# Redesigning a nanobody against a Campylobacter monooxygenase

Target, antibiotic biosynthesis monooxygenase from Campylobacter: MIVVMNKFNIKNEFVDEFIERWKNRNSYLSSVDGFVEFHLLKASPETNYCVVSSFVKWQNFKSFENWTKSNEFKKAHANAGETAHMHFKNANLEIYEVVI

Starting nanobody, numbered sequentially along the chain: QVQLQESGGGLVQPGGSLRLSCAASGSIASIGTMGWYRQAPGKQRELVAAIDFYGYAEYADSVKGRFTISRDNAKNTVYLQMNSLKPEDTAVYYCTADDSWRRPTYWGQGTQVTVSS

A model of the two together, with the target as the first chain:
């Protein structure tokens, strides 16, 4: 079982708008094979940005990989570039194995 | 296993434009950063531009305002629009792709760009 964290570094003035886009977004995750659970996380803000991170638990890495190649992924990310101006710096993807 | 195929290099006059393309194939975690490096004869390889999956782009100071990086996530393809080309831009241009999870940066074979009168 793995956890995939996609950490976005969002300019402080866009944090609420960025979160609202996620609430209105259809990710199709609940129907994807190997999907376990999803959360959107918000860290305490830094001076110029705030980390907003997706948290997705998958049964295994292959299930996550299949998702990134799927039609559901394409639909969910059709407008990914529209938020480019909200980012303070590059997003950071982290993958963890669940060990306990 | 990621394979990168560059295209669009060539010979151009100063002030001209070129558009480089790089298509990635193979097993990518498709959320990685893509970019371009260049190496002129006798110089070290240097970053030109990089763009993440969400469209955030970074540029070398020497190309800001002249070059534009973009990507088509559906095609796993990155582009470099190079305008107002100068002789100093003459180099081999290498496409790069990171797997955000995997450490190795993947490199293309390179495409020659020559800016000459």
């Amino acid at each position: 079982m793995i956890v995939v964290m996609n950490k976005f570094n969002i300019k402080n003035e866009f944090v609420d708008e960025f979160i609202e886009r996620w609430k209105n977004r259809n990710s199709y995750l609940s129907s994807v094979d190997g999907f376990v659970e999803f959360h959107l996380l918000k860290a305490s803000p830094e001076t110029n940005y705030c980390v907003v991170s997706s948290f997705v638990k998958w049964q295994n890495f292959k299930s996550f990989e299949n998702w990134t190649k799927s039609n559901e992924f394409k639909k969910a990310h059709a407008n990914a570039g529209e938020t480019a101006h909200m980012h303070f710096k590059n997003a950071n993807l982290e993958i963890y194995e669940v060990v306990i | 296993q990621v394979q990168l195929q560059e295209s669009g290099g060539g010979l151009v006059q100063p002030g001209g434009s070129l558009r480089l393309s790089c298509a990635a194939s193979g097993s990518i975690a498709s959320i990685g950063t893509m970019g371009w490096y260049r190496q002129a004869p006798g110089k070290q390889r240097e970053l030109v531009a990089a763009i993440d999956f969400y469209g955030y782009a970074e540029y070398a100071d020497s190309v800001k305002g002249r070059f534009t990086i973009s990507r088509d996530n559906a095609k796993n393809t990155v582009y470099l629009q190079m305008n107002s080309l100068k002789p100093e831009d003459t180099a081999v241009y290498y496409c790069t792709a990171d797997d955000s999870w995997r450490r190795p940066t993947y490199w293309g074979q390179g495409t020659q760009v020559t800016v000459s009168s």

All structures and binding effects here are predicted by computation, and none has been measured in a laboratory.

## The binder's aromatic side chains

What happens with T to I at position 33 in CDR1 and Y to F at position 54 in CDR2?

Prediction: The variant ranks worse, so the starting sequence remains the working design. Binder T33 has no stable contact, while Y54 hydrogen-bonds to target N6 and touches F8, H87 and A91. Phenylalanine lacks the hydroxyl, but the variant cannot be placed reliably, leaving the cause open.

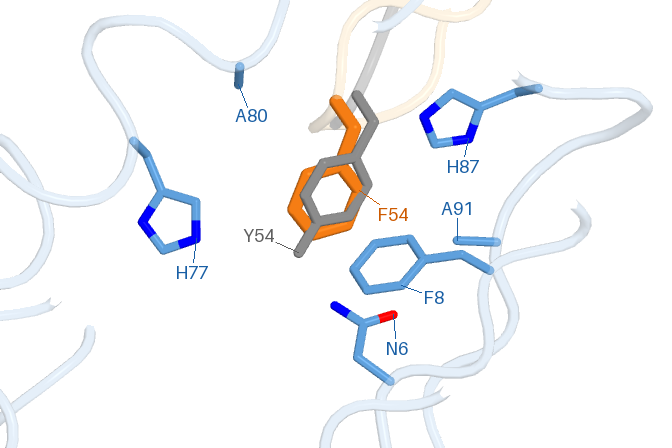
Y to F at position 54 near target N6, F8, H87 and A91, with the old side chain gray, the new one orange and target residues blue. Dashes in these pictures mark polar contacts in a single prediction; the text follows the consensus of the predictions, so the two can differ.

How about F to Y at position 53 in CDR2 and W to F at position 101 in CDR3?

Prediction: This pair is computed to be unfavorable. Binder F53 rests against the target's helical F73, H77 and A80, and W101 against strand residue I95. No dependable pose emerges; an added hydroxyl or a smaller ring could each disturb a largely nonpolar contact.

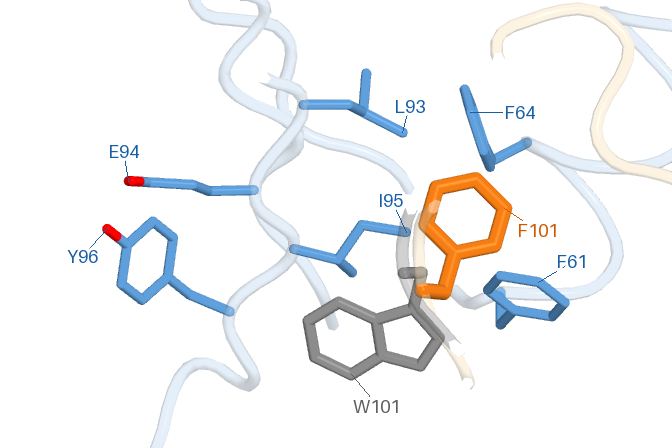
W to F at position 101, with target F61, F64 and I95.

Does CDR2 accept G to R at position 55 and Y to T at position 56?

Prediction: The variant is a much poorer predicted binder. Binder G55 grazes target A84, and Y56 lies along the target's H87 to N90 loop, hydrogen-bonding to the F88 backbone. The new pose is uncertain, but threonine probably cannot cover that loop, and arginine may crowd its surroundings.

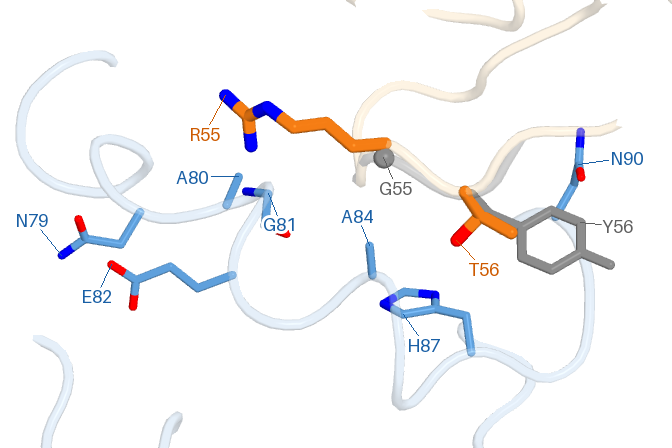
Y to T at position 56 and G to R at position 55, with target A84, H87 and N90.

## CDR1 and the target's loop and strands

What follows from T to I at position 33 with Y to F at position 56?

Prediction: The pair is predicted to be neutral and is not kept. Binder I33 reaches target N90, and Y54 adds target A80. Binder F56 loses the hydrogen bond but covers the same loop, suggesting that the ring matters more than its hydroxyl.

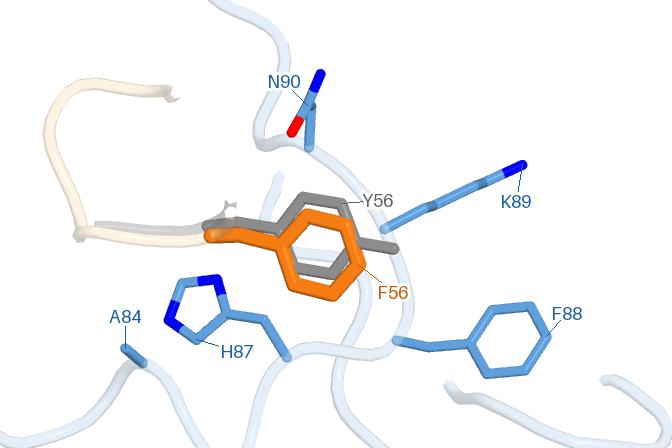
Y to F at position 56 beside target H87, F88, K89 and N90.

What if both changes fall in CDR1, A to T at position 29 and T to I at position 33?

Prediction: The ranking hardly moves, and the working design stays. Neither binder position had a stable contact; now T29 meets target T68 and I33 brushes target N90. These small additions apparently contribute little.

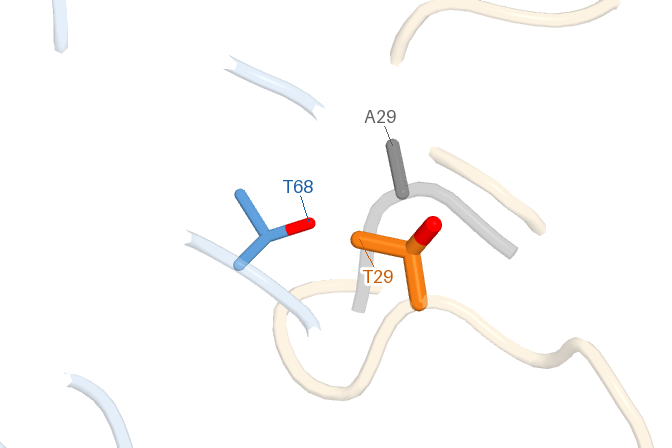
A to T at position 29, with target T68.

And T to I at position 33 with S to A at position 100 in CDR3?

Prediction: This variant ranks better and becomes the working design. Binder I33 makes no lasting contact, and A100 touches target L93 as serine did. Shedding a hydroxyl beside a leucine plausibly improves the nonpolar match, though neither change is tested alone.

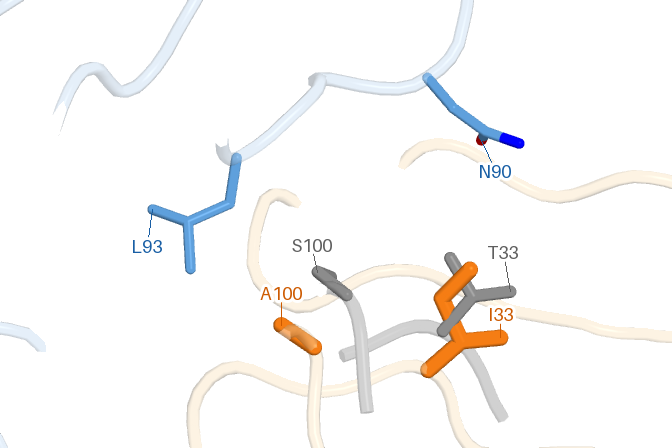
S to A at position 100 and T to I at position 33, with target N90 and L93.

## CDR2 between the target's helices and loop

How does the design respond to F to I at position 53 and Y to F at position 54?

Prediction: It is far less likely to bind, by the model. These neighboring binder rings span the target from helical F73 to strand residues N6 and F8. Altering both may loosen that fit, although the variant has no trustworthy pose to inspect.

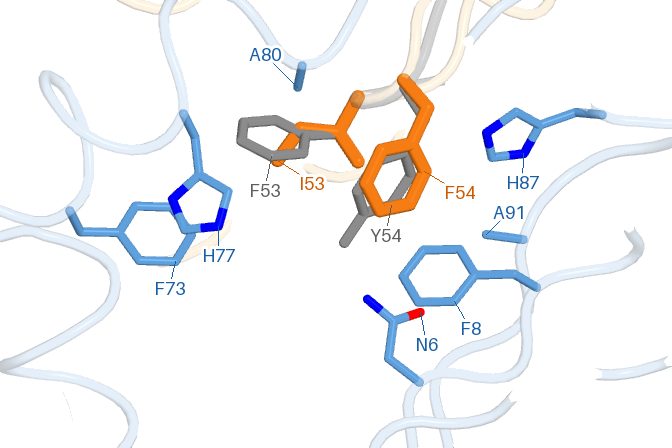
Y to F at position 54 and F to I at position 53, with target N6, F8, F73 and H77.

What about F to I at position 53 with S to H at position 27 in CDR1?

Prediction: The combination is predicted to be deleterious. Binder H27 leans on target K69, which serine only skimmed, but I53 retains just target F73 and H77, losing A80. Binder D52 shifts its hydrogen bond from target A91 to N90, and Y54 trades packing against target N6 for A80. The smaller side chain at 53 may unsettle its neighbors.

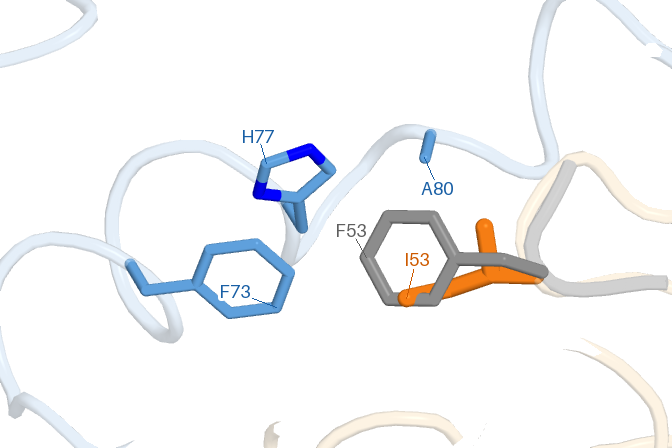
F to I at position 53, with target F73, H77 and A80.

Can CDR2 take D to S at position 52 and F to Y at position 53?

Prediction: The result ranks far worse. Binder D52 hydrogen-bonds to the backbone of target A91, which a shorter serine might not reach, and tyrosine brings a hydroxyl to the helical patch. With the pose unresolved, both explanations are tentative.

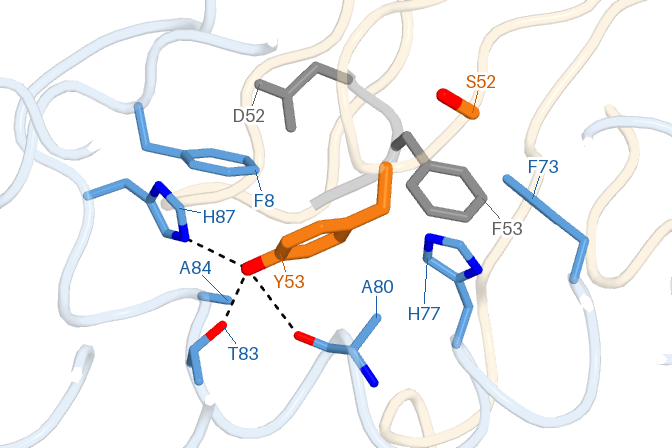
F to Y at position 53 and D to S at position 52, with target F73, H77 and A80.

What comes of F to V at position 53 and Y to E at position 56?

Prediction: The model finds this strongly unfavorable and cannot settle on a pose. The binder gives up the rings facing target F73 and the H87 to N90 loop. Valine and glutamate probably offer too little flat surface to replace them.

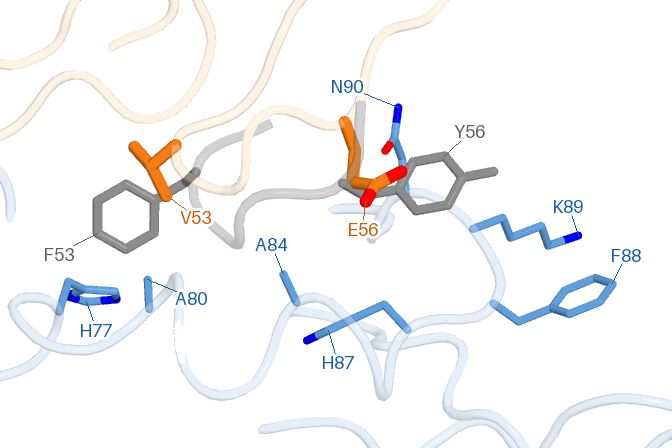
Y to E at position 56 and F to V at position 53, with target H77, H87, F88 and K89.

Is there room for D to F at position 52 and G to A at position 55?

Prediction: This is a far poorer predicted binder, with no reliable placement. At binder position 52, phenylalanine cannot make a side-chain hydrogen bond to target A91, and its bulk may intrude. The effect of adding a methyl near target A84 cannot be separated out.

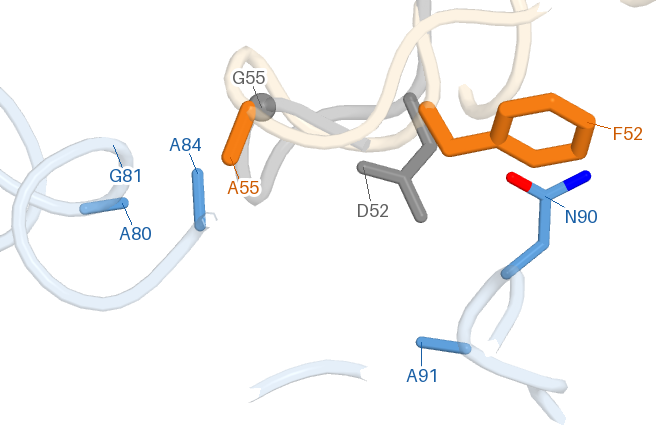
D to F at position 52 and G to A at position 55, with target A84, N90 and A91.

## CDR1 and CDR2 along the target's helices

What is the effect of I to Q at position 28 and G to L at position 55?

Prediction: The variant ranks about level and is not adopted. Binder Q28 skims target E65 and T68 as well as K69, which isoleucine already brushed, while L55 settles against target G81. The pose shifts, and binder Y56 and E58 gain hydrogen bonds to target N90. Position 55 evidently has room for a side chain, though the added contacts bring no predicted gain.

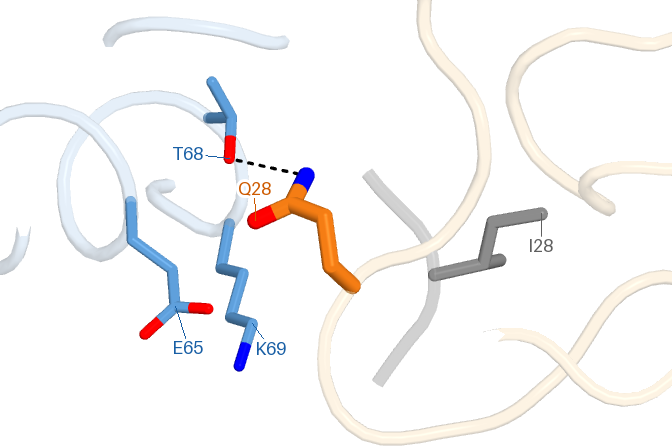
I to Q at position 28, with target E65, T68 and K69.

How do S to E at position 27 and Y to L at position 54 fare?

Prediction: They are predicted to be highly deleterious. Glutamate could in principle attract target K69, but the pose is too uncertain to show it. Leucine removes the binder's ring from among target N6, F8, H87 and A91, perhaps leaving that space poorly filled.

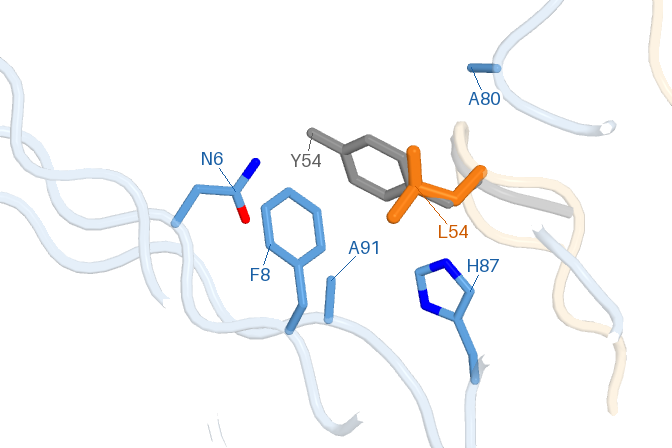
Y to L at position 54, with target N6, F8, H87 and A91.

What about A to K at position 29 with F to Y at position 53?

Prediction: Binding becomes much less likely, by the model, and no clear pose remains. Binder A29 lightly touches target T68 and K69, where another lysine could be repelled. Tyrosine at binder position 53 again accompanies a decline, hinting that the F73 patch disfavors a hydroxyl.

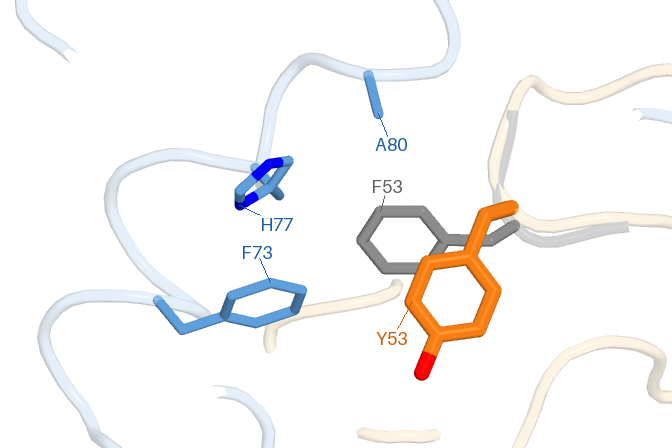
F to Y at position 53, with target F73, H77 and A80.

What do G to T at position 55 and Y to F at position 56 do together?

Prediction: The variant ranks far better and is the new working design. Binder T55 rests on target G81, where glycine only grazed A84. Binder F56 keeps the loop contacts and adds a hydrogen bond from its backbone to target N90. As the pose shifts, binder A29 engages target E65 and T68 and S30 meets target F61, while W101 leaves target F64. The gain may come from this reseating, but neither change can be credited alone.

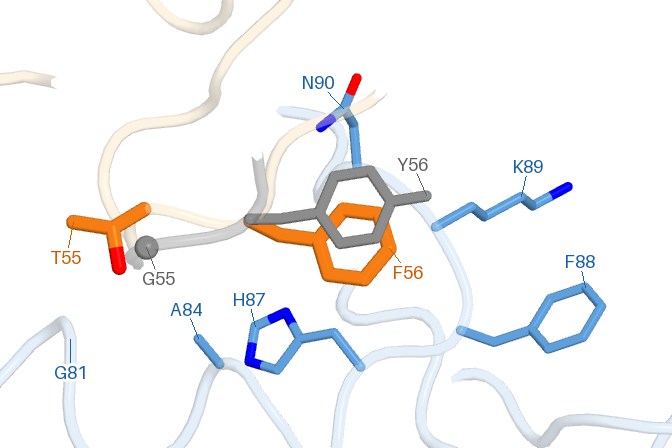
Y to F at position 56 and G to T at position 55, with target G81 and H87 to N90.

## The binder's three loops together

How does this design handle A to T at position 29 and Y to F at position 54?

Prediction: The pair is computed to be very unfavorable. Binder A29 now sits against target E65 and T68, where a branched side chain may crowd, and F54 cannot keep tyrosine's hydrogen bond to target N6. Lacking a credible pose, the model cannot say which matters.

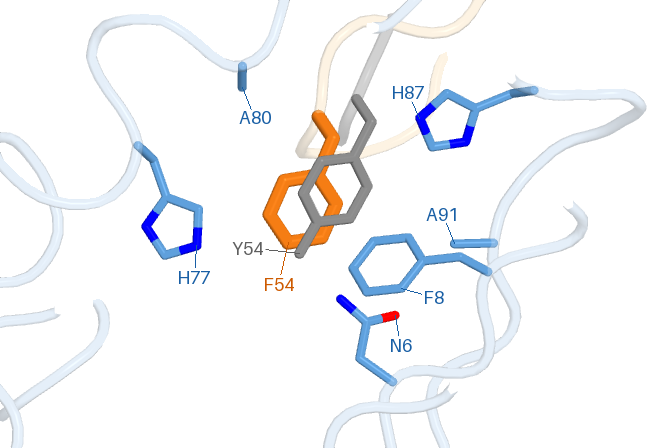
Y to F at position 54, with target N6, F8, A80, H87 and A91.

And A to T at position 29 with D to K at position 98 in CDR3?

Prediction: This variant ranks worse. Binder T29 adds target F61 and F64, and position 98 has no stable contact before or after. Meanwhile, binder F53, Y54 and T55 lose target A80, H87 and G81, respectively. Threonine, tolerated earlier, may now lever CDR2 away, though the charge reversal could also contribute.

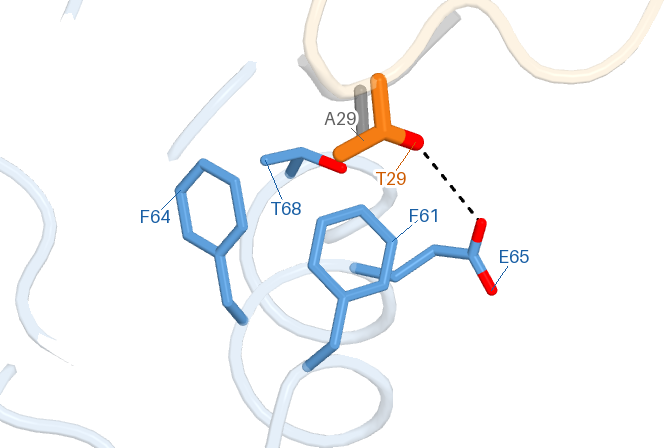
A to T at position 29, with target F61, F64, E65 and T68.

What happens with Y to F at position 54 and P to V at position 104 in CDR3?

Prediction: The combination is predicted to be beneficial, and both changes are kept. Binder F54 still touches target N6, F8 and A91, but loses the hydrogen bond and target A80 and H87; binder F53 also leaves A80. Position 104 has no stable contact either way, so the contacts do not explain the gain. Replacing proline might alter CDR3's shape. The hydroxyl at 54 is evidently dispensable in this setting.

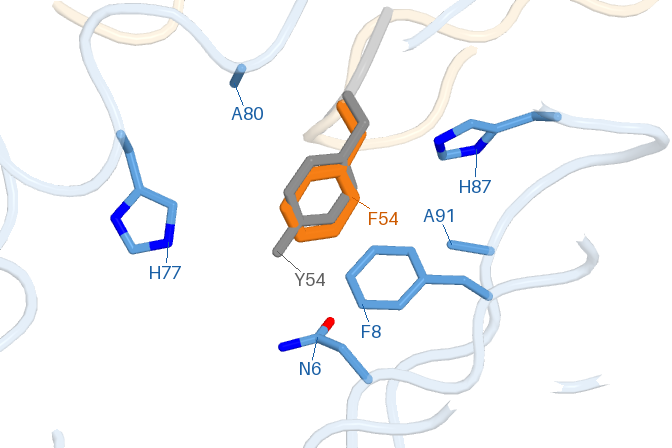
Y to F at position 54, with target N6, F8, H87 and A91.

## What this target wants from a binder

The best design overall ranks far better than the start and has a confidently predicted interface. It carries I33, F54, T55, F56, A100 and V104.

Its sequence: QVQLQESGGGLVQPGGSLRLSCAASGSIASIGIMGWYRQAPGKQRELVAAIDFFTFAEYADSVKGRFTISRDNAKNTVYLQMNSLKPEDTAVYYCTADDAWRRVTYWGQGTQVTVSS

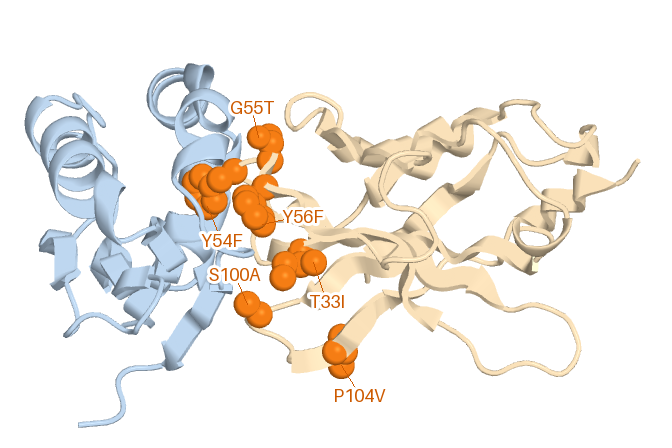
The final complex, with the target pale blue, the binder pale orange and side chains that differ from the start as orange spheres.

The predictions favor three aromatic rings in the binder's CDR2: F53 against target F73 and H77, F54 against target N6, F8 and A91, and F56 along the target's H87 to N90 loop. Binder D52, E58 and the backbone of F56 supply hydrogen bonds to target A91 and N90, and a compact threonine at 55 fits against target G81.

On either side, the model favors small binder residues at 29 and 30 against the target's helical F61, E65 and T68, and nonpolar ones in CDR3. There, binder A100 meets target L93 and I95, and W101 spans target I2, F61, I95 and Y96.

The predictions argue against removing a ring at binder position 53, 54 or 56, adding a hydroxyl at 53, replacing D52, or enlarging position 29 once it sits against the helix. Every change is tested in a pair, so these preferences are inferences, and context matters: phenylalanine at 54 appears in several poorer predicted binders as well as in the best one.